Client: The site on my target, a HigA family addiction module antitoxin from Erwiniaceae, has an arginine in its N-terminal loop, next to a helical surface. My binder is an antibody Fv.

Target: MNYPRKSPHPGRYIAEEMPELQLDKVTLAERLGISVDQLDSLINGCSDVTPTLAVKLAETIGSTPEMWMRLQQSYTASHS

Starting design: VH: EVQLVESGGGLVQPGGSLRLSCAASGFTISEYDMHWVRQAPGKGLEWVASISADGDSTSYADSVKGRFTISADTSKNTAYLQMNSLRAEDTAVYYCARFDDTALDYWGQGTLVTVSS VL: DIQMTQSPSSLSASVGDRVTITCRASQSIFKELAWYQQKPGKAPKLLIYSATSLQSGVPSRFSGSRSGTDFTLTISSLQPEDFATYYCQQHLDKPFTFGQGTKVEIK

The two are predicted to dock like this:
Amino acid sequence: MNYPRKSPHPGRYIAEEMPELQLDKVTLAERLGISVDQLDSLINGCSDVTPTLAVKLAETIGSTPEMWMRLQQSYTASHS
Amino acid sequence: EVQLVESGGGLVQPGGSLRLSCAASGFTISEYDMHWVRQAPGKGLEWVASISADGDSTSYADSVKGRFTISADTSKNTAYLQMNSLRAEDTAVYYCARFDDTALDYWGQGTLVTVSS
Amino acid sequence: DIQMTQSPSSLSASVGDRVTITCRASQSIFKELAWYQQKPGKAPKLLIYSATSLQSGVPSRFSGSRSGTDFTLTISSLQPEDFATYYCQQHLDKPFTFGQGTKVEIK
Repeated sequence: MNYPRKSPHPGRYIAEEMPELQLDKVTLAERLGISVDQLDSLINGCSDVTPTLAVKLAETIGSTPEMWMRLQQSYTASHS
Repeated sequence: EVQLVESGGGLVQPGGSLRLSCAASGFTISEYDMHWVRQAPGKGLEWVASISADGDSTSYADSVKGRFTISADTSKNTAYLQMNSLRAEDTAVYYCARFDDTALDYWGQGTLVTVSS
Repeated sequence: DIQMTQSPSSLSASVGDRVTITCRASQSIFKELAWYQQKPGKAPKLLIYSATSLQSGVPSRFSGSRSGTDFTLTISSLQPEDFATYYCQQHLDKPFTFGQGTKVEIK
């Protein structure tokens, strides 16, 4: 039986980068324009990166809005 | 023991075709993304193609799009690279490797493809 | 495409020297970077994954570090068997891309 391997949720990269950028959840949520609960949902893979959030992620964490959307698209495709 | 063994390389004229095989043992290829990476004589490494573990998603370097096709046969635990319309610049050692989400952790020994008139 | 700029292209060093090789990514790749060693006539061998993690069976004299988009492979005390070419590689996005390589020659 062939089980497809799943792409990581974008939240994995967010969680991995927080220590590197010395950002706690309260500060990051504020910069992203979301609540801490919304950030937790994102990190745990329970909510999607939207185009608006992708812009904020690129400004705050790095990479590009297009890359954040591609990461979300890969996750969504591998979980359908 | 994880092993990858490439075969199918050889001498071919420009415009010709070859099919490379990558026989895997010690793991099931349906659990890993499989990749082809090539190295021209005296040059660095160049990523060529990949196929997702489920076999449904393929990707190619721009230099080979439309000419090369990656595939996998899980019943034979083997990945393939079909190379058509070969050019002199395709001359290289072709490696297959598996991807474990963090790196290409195991590589084969490579098979030489020479495209020469 | 994400470019990986590796330096130096080559170096010569003595046994026991500390050797540092750097790669710079053209955009953020988080920690999605690996380092490989390739000896003449052999396939590449994974040394470091996730920018800083040492692959099993690799000597502890090898280490990786990251500062933003700058990545470094360090060999703390060069050994004769470390004569090889070293490559960095990003895997955040396809096409996967390699640095151009660093050839390390032992004096």

How do they meet?

Consultant: All the structures and binding effects here are computed, not measured. I number each chain sequentially, using H: and L: for the binder's heavy and light chains and no prefix for the target.

H:D33 and H:D101 form salt bridges with that arginine, R5. On the helical surface, L:F30 lies against Y13, E17, S63 and W68, and L:L92 against Y13 and M67. L:R66 pairs with E17, and L:D93 with R70. Each step is compared with the baseline, the best design so far.

Client: What is the expected effect of H:F99Y on binding?

Consultant: Essentially none is expected. This CDR-H3 ring only grazes R5, with or without the added hydroxyl. The baseline stands.

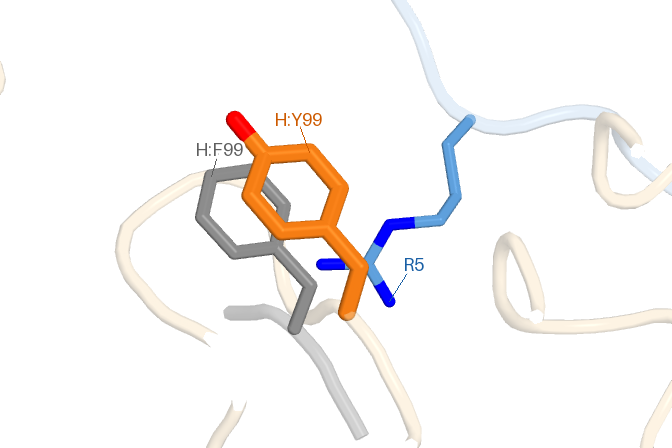
H:F99Y beside R5, with the old side chain gray, the new one orange and the target's residues blue. Here and below, any dashes link polar atoms that lie close in one sampled model; only those that persist from model to model count as bonds in the text.

Client: Characterise the effect of H:D54I.

Consultant: Neutral: predicted binding is about the same. The CDR-H2 aspartate rests on P4, while isoleucine finds no lasting contact. That suggests the P4 contact is worth little. We keep the aspartate.

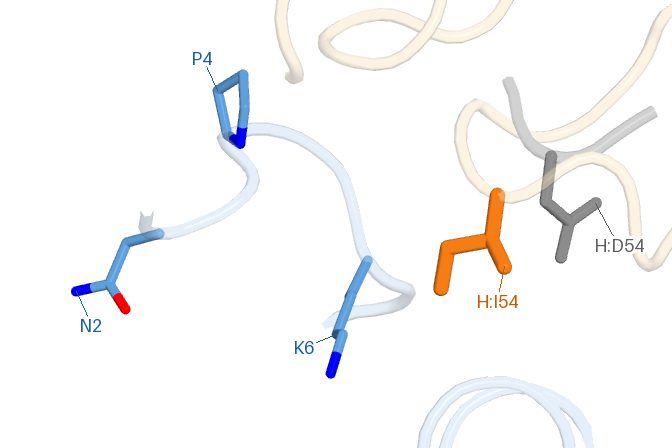
H:D54I with the target's N2, P4 and K6.

Client: Would L:L92Y be a gain or a loss?

Consultant: A predicted loss, so the leucine stays. In CDR-L3, it sits against Y13 and M67. Tyrosine keeps both, reaches L71 and S63, and hydrogen-bonds to the latter. Nearby, L:F30 picks up I61 while L:S28 loses S63. The larger ring may crowd this spot; extra contacts need not mean a better fit.

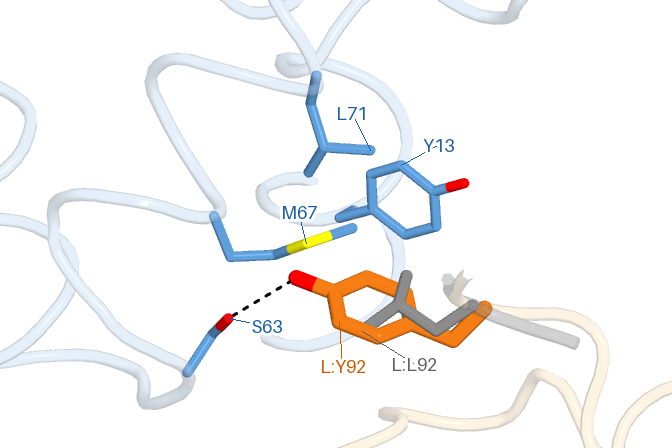
L:L92Y with the target's Y13, S63, M67 and L71.

Client: If we swap in L:L92R, does the binder hold on any differently?

Consultant: Yes, it is predicted to hold far less well, and we drop the edit. No reliable bound arrangement emerges, so I can't describe new contacts. Plausibly a long, charged side chain is ill suited to the largely nonpolar surface that leucine covers on Y13 and M67.

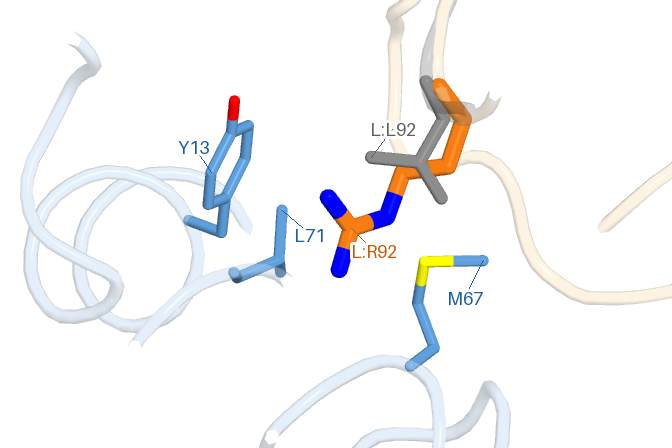
L:L92R laid onto the earlier design's pose, with Y13, M67 and L71.

Client: Tell me if H:D100N compromises binding.

Consultant: No, predicted binding is intact, though no better. Aspartate and asparagine both just brush R5 from CDR-H3, so this negative charge seems to contribute little. The baseline is unchanged.

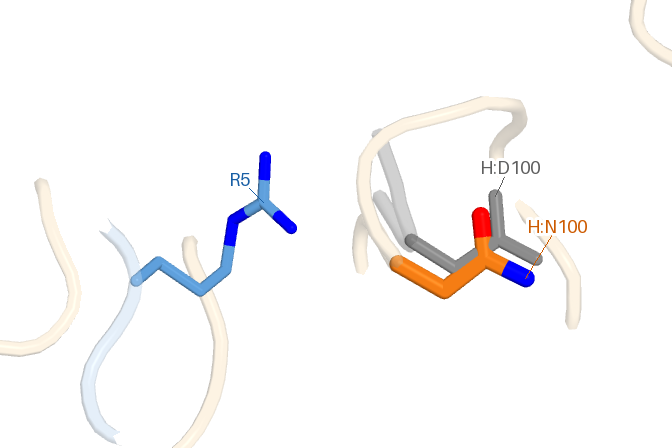
H:D100N beside the target's R5.

Client: What should I expect from H:D54M?

Consultant: No real change in predicted binding. Methionine leans on P4 as the aspartate does, and its flexible, nonpolar chain brings no evident advantage. It isn't carried forward.

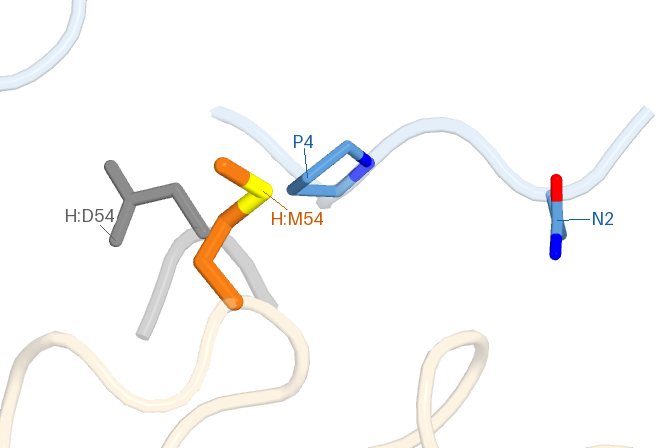
H:D54M with the target's N2 and P4.

Client: How would you characterise H:Y32L?

Consultant: As neutral in the prediction. The CDR-H1 tyrosine is at the fringe of R5, and leucine has no consistent contact, although neighbouring H:E31 now meets Y3. The ring appears to carry little here, but we have no reason to replace it.

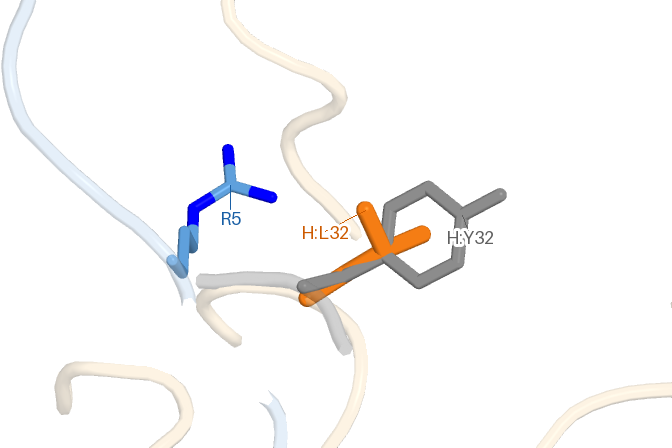
H:Y32L beside the target's R5.

Client: Is H:D54T a gain or a loss?

Consultant: Neither, as modelled. Threonine is small and uncharged and preserves the aspartate's contact with P4, again suggesting that the charge is dispensable. The baseline stays.

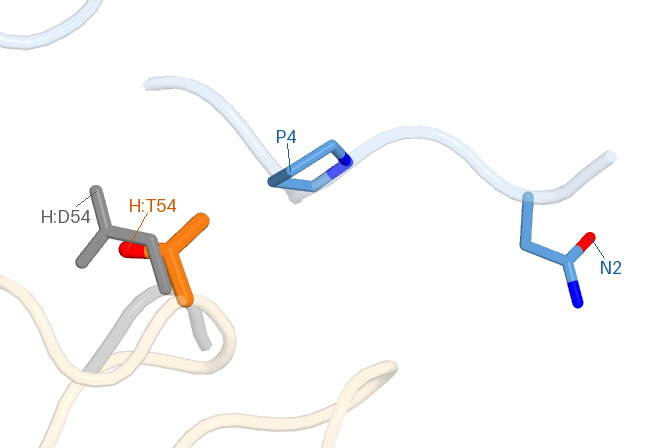
H:D54T with the target's N2 and P4.

Client: With L:D93I, does the binder hold on any differently?

Consultant: Not really; the prediction is much as before. The CDR-L3 aspartate touches M67 and forms a salt bridge with R70. Isoleucine lies against both but cannot pair with a charge. Elsewhere, L:I2 meets M67, L:Q27 hydrogen-bonds to S63, and H:D101 switches its salt bridge from R5 to R12. These shifts may offset one another. We retain the aspartate.

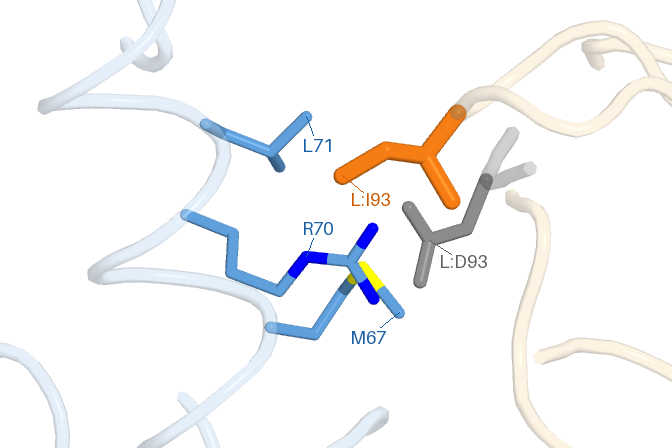
L:D93I with the target's M67, R70 and L71.

Client: Does H:D54L compromise binding?

Consultant: No, it is expected to stay about level. Leucine trades the contact with P4 for N2 and Y3. This position seems to tolerate varied chemistry without rewarding it, so the baseline holds.

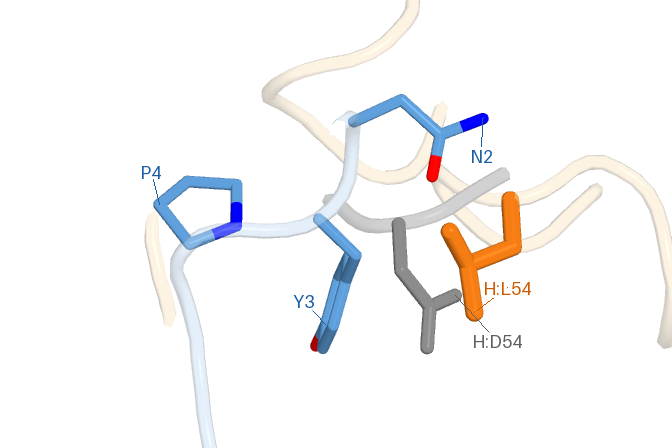
H:D54L with the target's N2, Y3 and P4.

Client: What is the expected effect of L:S28Y?

Consultant: It is expected to enhance binding, and it joins the baseline. The small CDR-L1 serine touches G62 and S63. Tyrosine keeps those, extends over I61 and E17, and hydrogen-bonds to E17, while L:F30 gains L71. The likely benefit is a ring that covers more surface, with a hydroxyl that can reach an acidic partner.

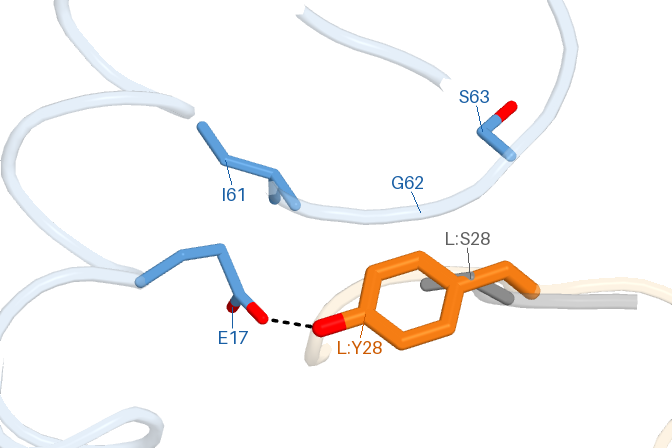
L:S28Y with the target's E17, I61, G62 and S63.

Client: Characterise the effect of L:K94S.

Consultant: Favourable: predicted binding improves, and this becomes the new baseline. The CDR-L3 lysine has no stable contact, and serine merely skims R70, so direct contacts don't explain it.

The surroundings shift, though. L:L92 gains L71, L:D93 moves its packing from M67 to R70, and H:D101 gains a backbone hydrogen bond with R12. L:F30 loses S63 and L:R66 loses E20. Removing a long, positive side chain near R70 may let the loop settle differently.

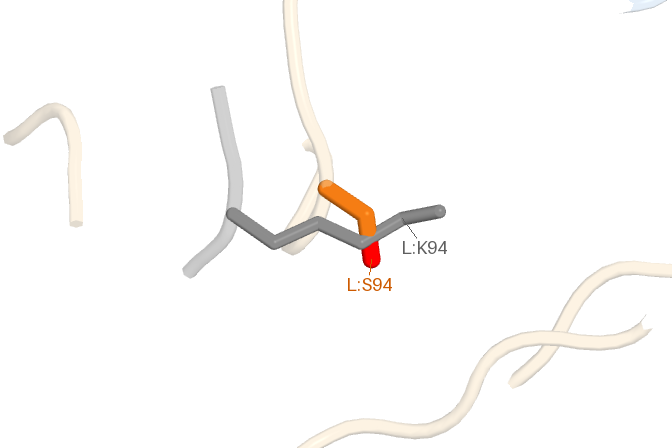
L:K94S, with no target residue close enough to be drawn.

Client: Would L:K31Y be a gain or a loss?

Consultant: A loss, by the prediction, so we keep the lysine. From CDR-L1 it hovers at the edge of E16, E17 and E20. Tyrosine rests on E20 and hydrogen-bonds to it, while H:E31 loses N2. I infer that a positive charge near this acidic cluster is worth more than the new hydrogen bond, since attraction between charges needs no close contact.

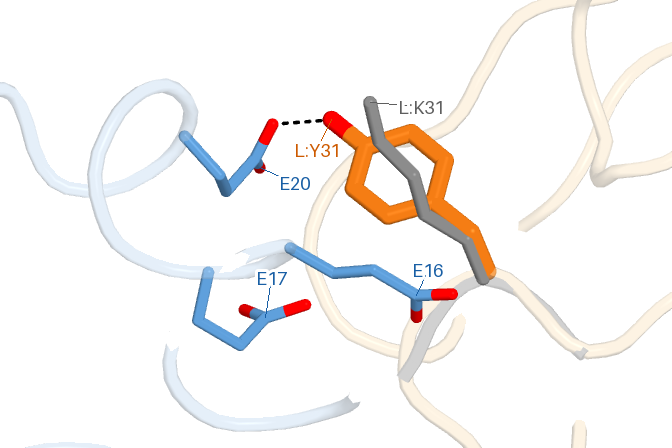
L:K31Y with the target's E16, E17 and E20.

Client: If we swap in L:F30Y, does the hold on the target change?

Consultant: Yes, the computed hold is much weaker, and the edit is set aside. This CDR-L1 phenylalanine nestles among Y13, E17, W68 and L71. With tyrosine, the binder can't be placed with any confidence. The only addition is a hydroxyl, which may lack room or a hydrogen-bond partner in that mostly nonpolar space.

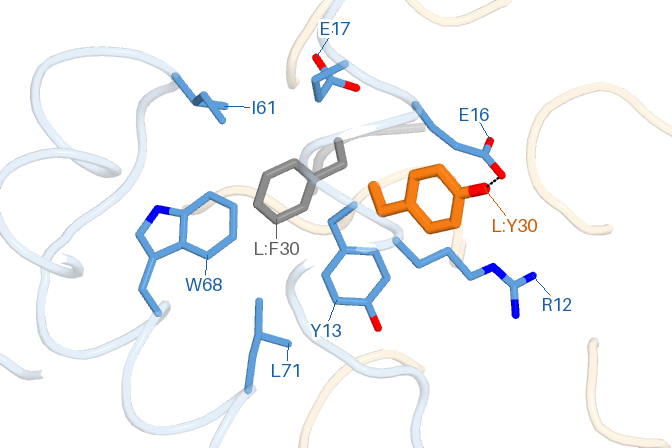
L:F30Y with surrounding target residues, including Y13, E17, W68 and L71.

Client: Tell me if H:D33W compromises binding.

Consultant: It doesn't; it is predicted to strengthen it, and enters the baseline. Despite its salt bridge in the starting design, this CDR-H1 aspartate now hardly reaches R5. Tryptophan lies against R5 and hydrogen-bonds to its backbone.

H:E31 also gains a backbone-to-backbone hydrogen bond with R5, H:A53 meets P4, and L:D93 regains M67, although H:D101 loses a salt bridge with R12. A broad ring suits arginine's long, flat-ended side chain, and the backbone bonds probably help secure the loop.

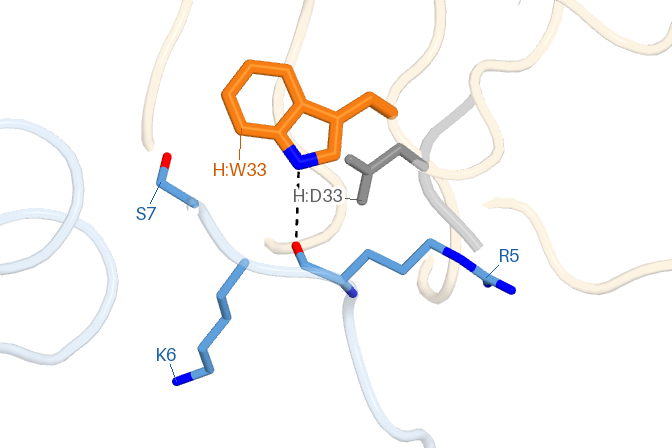
H:D33W with the target's R5, K6 and S7.

Client: What is the expected effect of H:F99Y on this baseline?

Consultant: Again, next to none is expected. Even with tryptophan at H:33, either ring makes only glancing contact with R5. The phenylalanine stays.

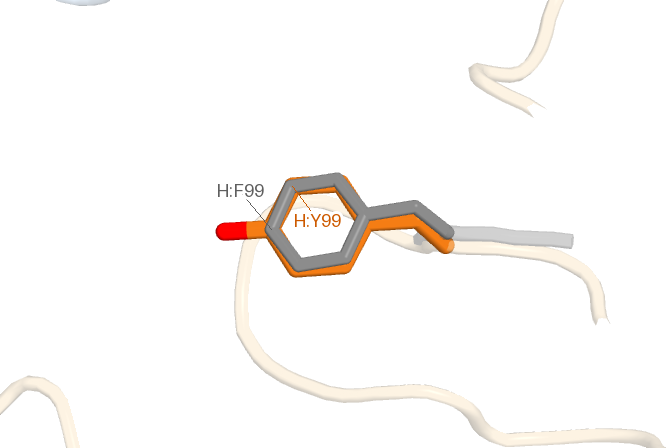
H:F99Y, with no target residue near enough to be drawn.

Client: Characterise the effect of L:L92F.

Consultant: Strongly unfavourable: predicted binding suffers badly, so leucine remains. Both side chains touch Y13, M67 and L71. However, H:E31 loses its backbone-to-backbone bond with R5, H:D54 loses P4 and L:D93 loses M67, while H:D101 regains the R12 salt bridge.

The rigid ring may tilt the binder enough to disturb distant contacts. As phenylalanine, tyrosine and arginine all fare worse than leucine, size and shape seem to matter here, beyond being nonpolar.

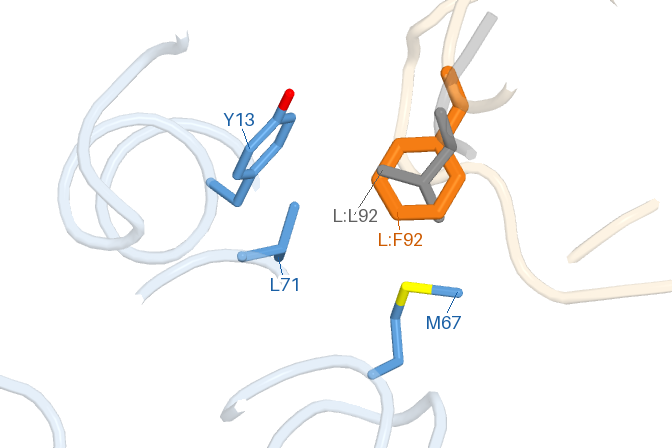
L:L92F with the target's Y13, M67 and L71.

Client: Which design comes out best overall?

Consultant: The one carrying L:S28Y/L:K94S/H:D33W. It is predicted to bind far better than the starting design, and its interface is modelled with confidence.

Final design: VH: EVQLVESGGGLVQPGGSLRLSCAASGFTISEYWMHWVRQAPGKGLEWVASISADGDSTSYADSVKGRFTISADTSKNTAYLQMNSLRAEDTAVYYCARFDDTALDYWGQGTLVTVSS VL: DIQMTQSPSSLSASVGDRVTITCRASQYIFKELAWYQQKPGKAPKLLIYSATSLQSGVPSRFSGSRSGTDFTLTISSLQPEDFATYYCQQHLDSPFTFGQGTKVEIK

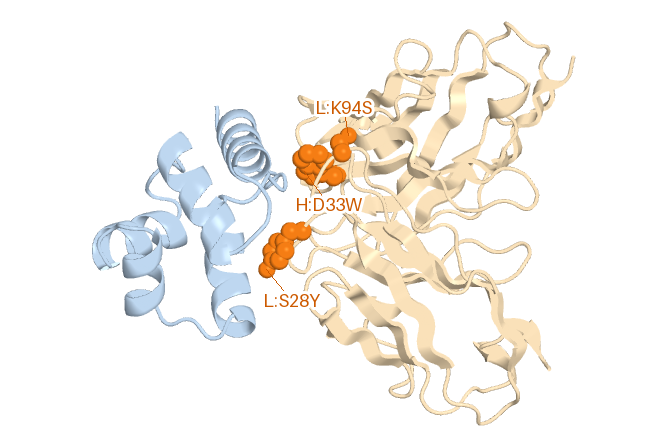
The whole final complex, with the target pale blue, the binder pale orange and the side chains that differ from the start as orange spheres.

Client: So what does this target want from a binder?

Consultant: The predictions favour holding both the N-terminal loop and the helical surface. At R5, they favour tryptophan at H:33, which offers a broad ring and a backbone hydrogen bond. It is supported by the backbone of H:E31 and a salt bridge from H:D101.

On the helices, they favour phenylalanine at L:30 against Y13, W68 and L71, and leucine at L:92 against Y13, M67 and L71. The acidic patch suits tyrosine at L:28, bonding to E17, and positive charge nearby: lysine at L:31, with L:R66 still paired with E17. Near R70, serine is preferred to lysine at L:94, while L:93 accepts aspartate or isoleucine. The edits tried at H:32, H:54, H:99 and H:100 make little difference.

The predictions argue against adding a hydroxyl at L:30, putting a ring or an arginine at L:92, and trading the charge at L:31 for a tyrosine.